Scientist: The starting design is a nanobody against glutathione-specific gamma-glutamylcyclotransferase from Ilumatobacteraceae.

Target: MKIGNEHAATWVFGYGSLVSPESISWTIDRRPEFGIDVFPARLDGYGRRWNYGSIVLRGDWTHQGARIEEGVVISLGVVADEAEQCNGVVFAVTDDELAALDWRERDYRRVDVTAAVDHEAPGDLVHEVVLYVPSPDSIERYEAARDAGRAAIRQTYWDLVHDGFDSLGDDHGAMMRATPPPDVPIADIELRPRPPGSRRT

Starting nanobody: EVQLVESGGGVVQPGGSLRLSCAASGFPFYFDAMSWVRQAPGKGPEWVSRIGYRGRLKYYADSVKGRFTISRDNSKNTLYLQMNSLRPEDTALYYCARWDPDYGVIISSSQGTLVTVSS

How does it sit?

Colleague: Numbering each chain sequentially, binder R50, L57, Y59, W99 and P101 gather around the target's helical W26. Binder residues 54 to 57 hydrogen-bond through their backbone to D29 in a target loop, while binder P28, F31 and D32 meet target W103. All structures and binding changes here come from computational prediction, not measurement.

Scientist: What does Y to F at position 53 do? The tyrosine rests against target T27, I28, D29 and A100.

Colleague: The modelled interaction gets stronger, and this design becomes the template for further replacements. F53 keeps those neighbors and adds target D96, while binder R54 gains a hydrogen bond to the target's D29 backbone. Losing the hydroxyl may let the loop settle closer.

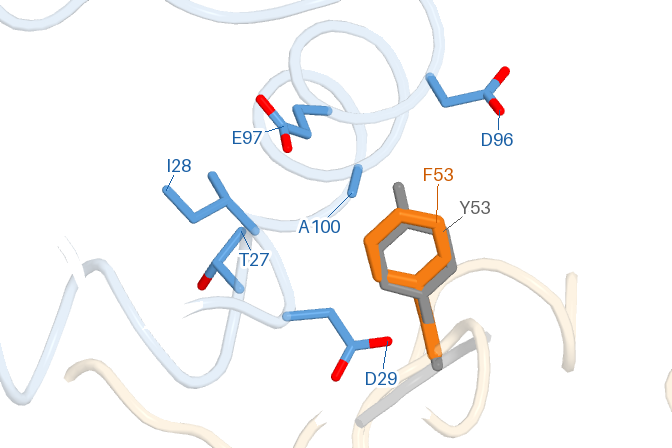
Y to F at position 53 near target T27, I28, D29, D96 and A100, with the old side chain gray, the new orange and target residues blue. In every panel, a dashed line is a polar contact in that particular model; the text goes by what most predictions agree on, which may be fewer bonds.

Scientist: And G to S at position 52? The glycine only grazes target W26 and D29.

Colleague: That design is predicted to bind far worse. It has no reliable placement on the target, so contacts can't explain why, though there may be no room for a side chain.

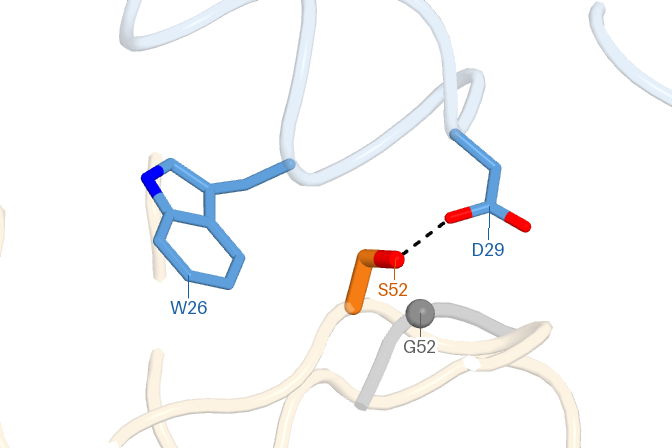
G to S at position 52, beside target W26 and D29.

Scientist: Binder D32 hydrogen-bonds to target W103. What about D to N at position 32?

Colleague: Predicted binding is about the same, so D32 stays. Asparagine also bonds to that tryptophan, suggesting the charge is dispensable.

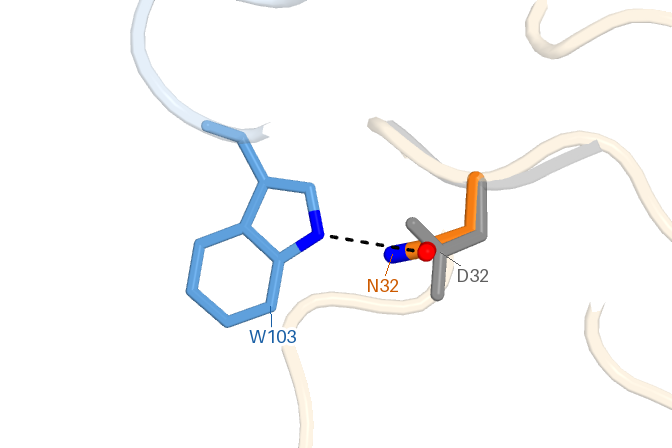
D to N at position 32, beside target W103.

Scientist: What about G to L at position 104, where glycine has no consistent partner?

Colleague: The replacement is computed to be favorable and joins the template. Leucine reaches target E22 and L160, probably burying nonpolar surface that glycine leaves uncovered.

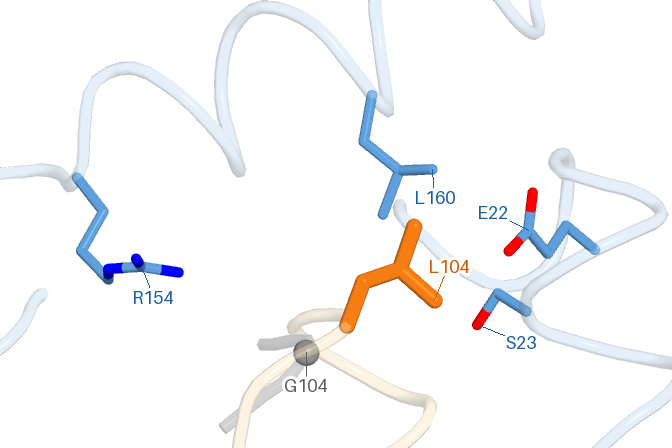
G to L at position 104, near target E22 and L160.

Scientist: How does F to N at position 53 fare? The ring lies against target T27, I28, D29 and A100.

Colleague: The modelled interaction holds roughly steady, and F53 stays. Asparagine hydrogen-bonds to the target's T27 backbone, and binder A33 meets target W26. These gains may offset the lost ring packing and binder R54's lost bonds to the target backbone.

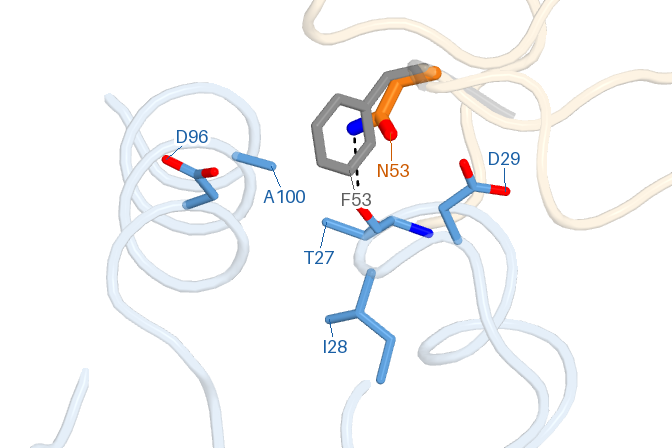
F to N at position 53, near target T27, I28, D29 and A100.

Scientist: And R to K at position 56, whose backbone bonds to target D29?

Colleague: Predicted binding hardly moves, so the template keeps arginine. Lysine retains the bond and rests against D29, consistent with a main-chain contact that either residue can supply.

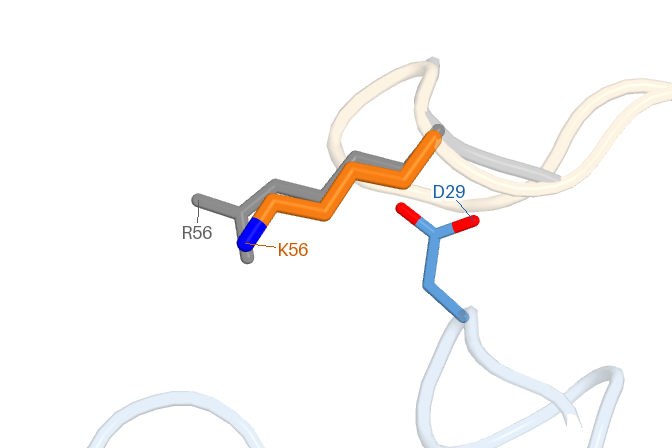
R to K at position 56, beside target D29.

Scientist: Binder R50 leans on target W26. What happens with R to S at position 50?

Colleague: The modelled interaction gets much weaker. Serine still touches W26, but binder L57 loses that contact, and binder P101 loses packing against target S23 and T27. Despite gains elsewhere, this suggests the long arginine organizes its neighbors.

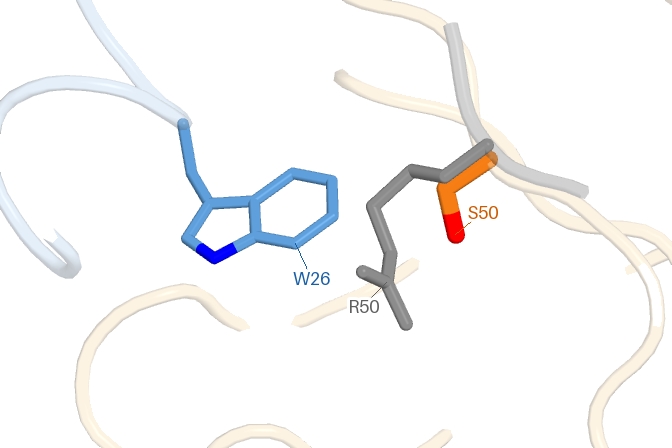
R to S at position 50, beside target W26.

Scientist: What about P to T at position 101? Proline touches target S23, W26 and T27, and its backbone bonds to S23.

Colleague: The replacement is computed to be about neutral and isn't kept. Threonine adds hydrogen bonds to target T27 and, through its backbone, R104. Packing on S23 disappears, as do binder Q39's contacts with target G197, so gains and losses may cancel.

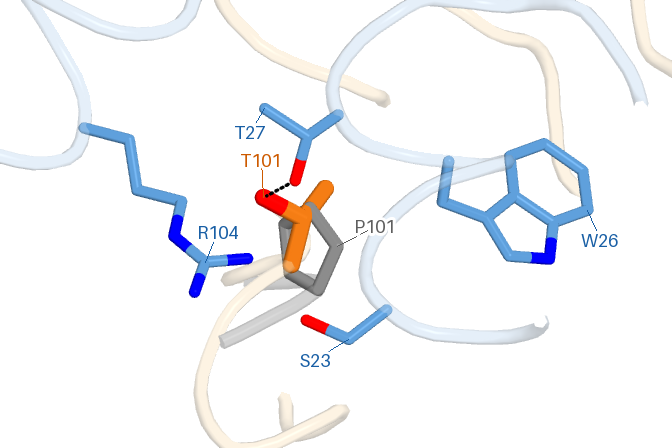
P to T at position 101, near target S23, W26, T27 and R104.

Scientist: Back at the arginine against target W26, what does R to W at position 50 do?

Colleague: This design is predicted to bind worse. The new ring touches W26, but binder L57 and Y59 no longer do. Its bulk may displace them.

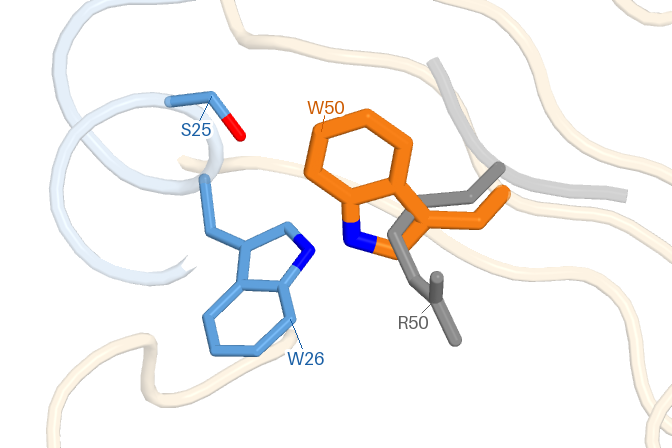
R to W at position 50, near target S25 and W26.

Scientist: And L to K at position 57? Leucine contacts target S25, W26, D29 and R31, with a backbone bond to D29.

Colleague: That is computed to be strongly unfavorable. Lysine keeps most contacts but stops packing against target R31 and puts a positive charge near it, so repulsion probably contributes.

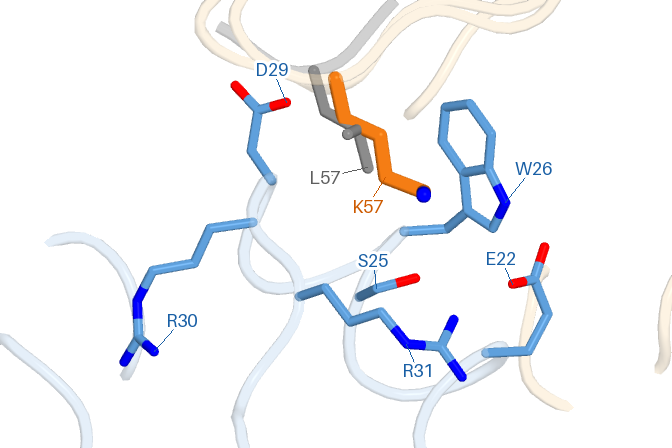
L to K at position 57, near target S25, W26, D29 and R31.

Scientist: What about the opposite charge among those same neighbors, L to D at position 57?

Colleague: The design is predicted to bind far worse too. Aspartate keeps the backbone bond and touches target D29 and R30, but loses S25, W26 and R31. With both charges disfavored, leucine's nonpolar packing seems to matter.

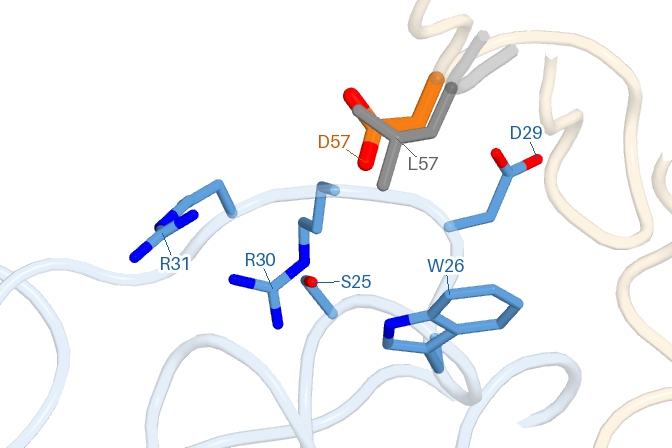
L to D at position 57, near target S25, W26, D29, R30 and R31.

Scientist: What does the reversal, F to Y at position 53, do to the ring against target T27, I28, D29 and A100?

Colleague: The modelled interaction is essentially unchanged, so F53 remains. Tyrosine keeps that packing and hydrogen-bonds to target D96, while binder R54 and Q39 each lose a hydrogen bond. Phenylalanine's earlier advantage doesn't show with binder L104 present, so it may depend on context.

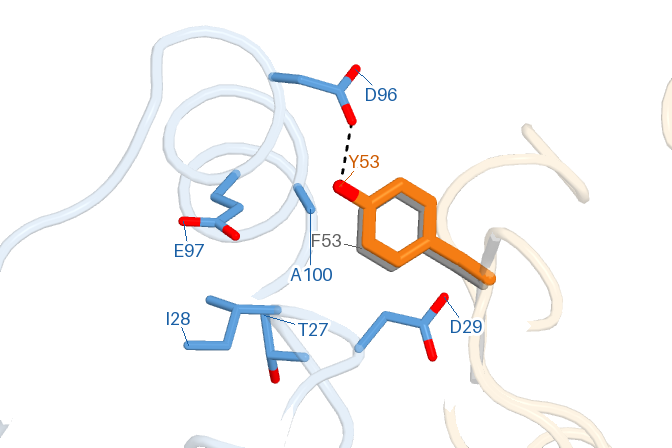
F to Y at position 53, near target T27, I28, D29, D96 and A100.

Scientist: How about L to Y at position 57, where leucine spans target S25, W26, D29 and R31?

Colleague: The modelled interaction becomes far weaker. Yet tyrosine keeps all those contacts and adds target R30, so the contacts don't explain the loss.

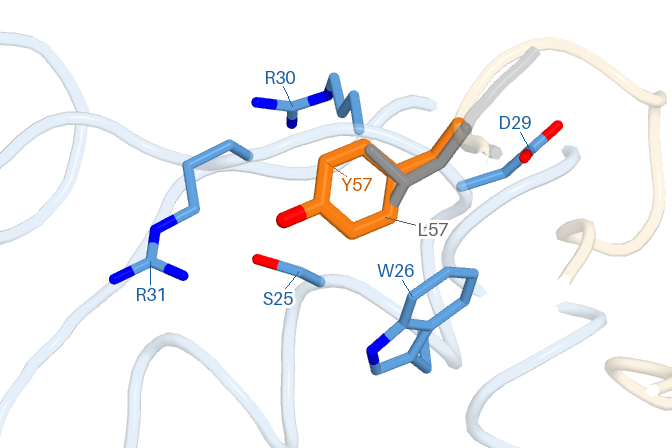
L to Y at position 57, near target S25, W26, D29, R30 and R31.

Scientist: And G to Y at position 52, the glycine that brushes target W26 and D29?

Colleague: It is computed to be highly unfavorable. As with serine, no dependable bound arrangement emerges. The site may need glycine's small size or its backbone flexibility.

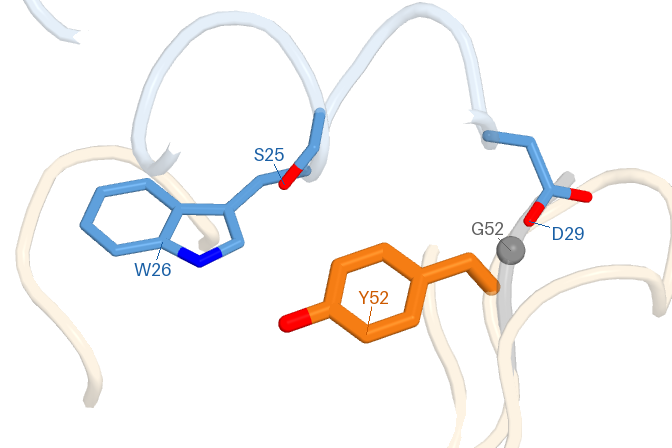
G to Y at position 52, near target S25, W26 and D29.

Scientist: What about L to T at position 57, shortening the side chain against target S25, W26, D29 and R31?

Colleague: Predicted binding is much worse. Threonine touches target W26 and adds a side-chain hydrogen bond to D29, but loses S25 and R31. Together, the replacements here suggest that leucine's shape matters alongside its nonpolar character.

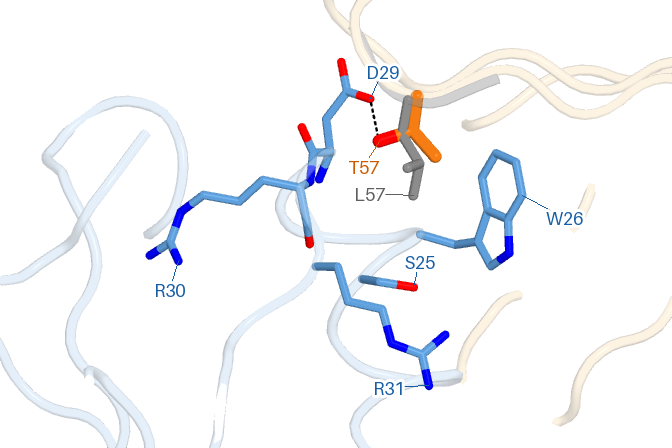
L to T at position 57, near target S25, W26, D29 and R31.

Scientist: And D to K at position 102? Aspartate hydrogen-bonds to target S17 and forms a salt bridge with R104, close to the negative E105.

Colleague: This design is predicted to bind better and becomes the template. Lysine lies along target R104, E105 and Y108, forming a salt bridge with E105 and a hydrogen bond with Y108. Turning repulsion from E105 into attraction probably helps outweigh the lost bonds.

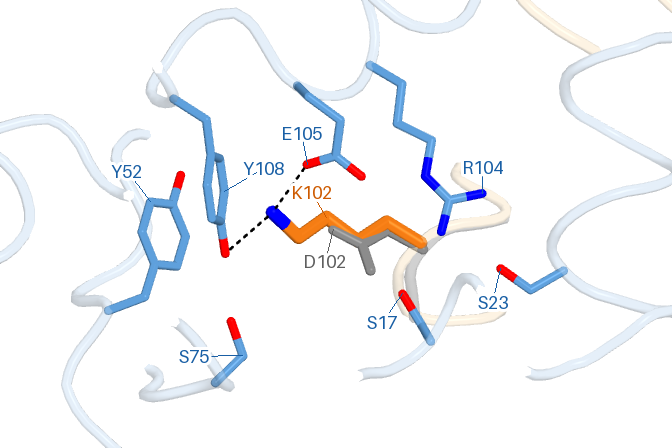
D to K at position 102, near target S17, R104, E105 and Y108.

Scientist: What does Y to W at position 103 do? Tyrosine touches the target's L57 and Y157, and its backbone bonds to target R154.

Colleague: Computed binding stays about level, so Y103 is retained. Tryptophan preserves those contacts and adds target S54 and S75, while binder K102 loses its packing against target E105. The site seems to accept a larger ring without rewarding it.

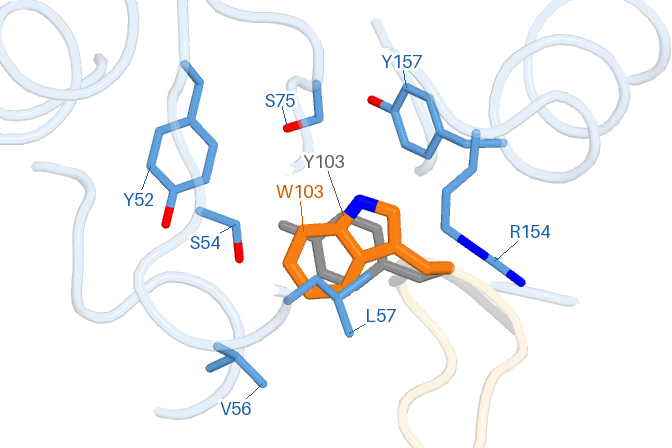
Y to W at position 103, near target S54, L57, S75, R154 and Y157.

Scientist: Which design is best overall?

Colleague: The one combining Y to F at position 53, G to L at position 104 and D to K at position 102. It is predicted to bind far better than the start, with a confidently modelled interface.

Final nanobody: EVQLVESGGGVVQPGGSLRLSCAASGFPFYFDAMSWVRQAPGKGPEWVSRIGFRGRLKYYADSVKGRFTISRDNSKNTLYLQMNSLRPEDTALYYCARWDPKYLVIISSSQGTLVTVSS

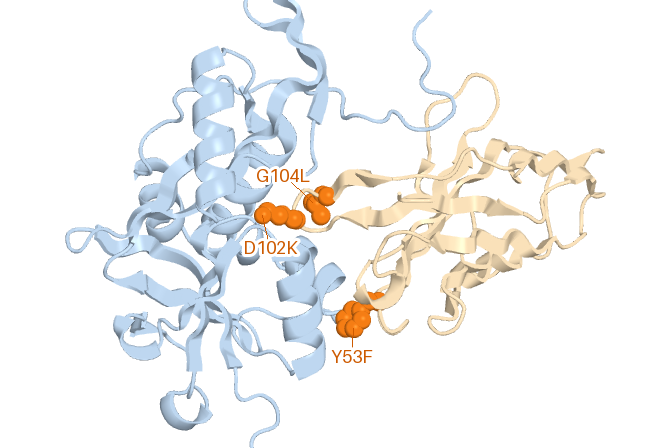
The final complex, with the target pale blue, the binder pale orange and the changed side chains F53, K102 and L104 as orange spheres.

Scientist: So what does this target want from a binder?

Colleague: The predictions favor preserving the fit around target W26 and D29, with binder R50, G52 and L57 and the backbone bonds from positions 54 to 57. They also favor leucine at 104 to reach target E22 and L160, and a long, positive lysine at 102 to meet target E105 and Y108.

Binder position 53 is more forgiving: phenylalanine suits it, but tyrosine and asparagine do about as well once L104 is present. Positions 32, 56, 101 and 103 each tolerate the one alternative tried. The predictions argue against serine or tryptophan at 50, adding a side chain at 52, and trading the leucine at 57 for a charged, small polar or larger aromatic residue.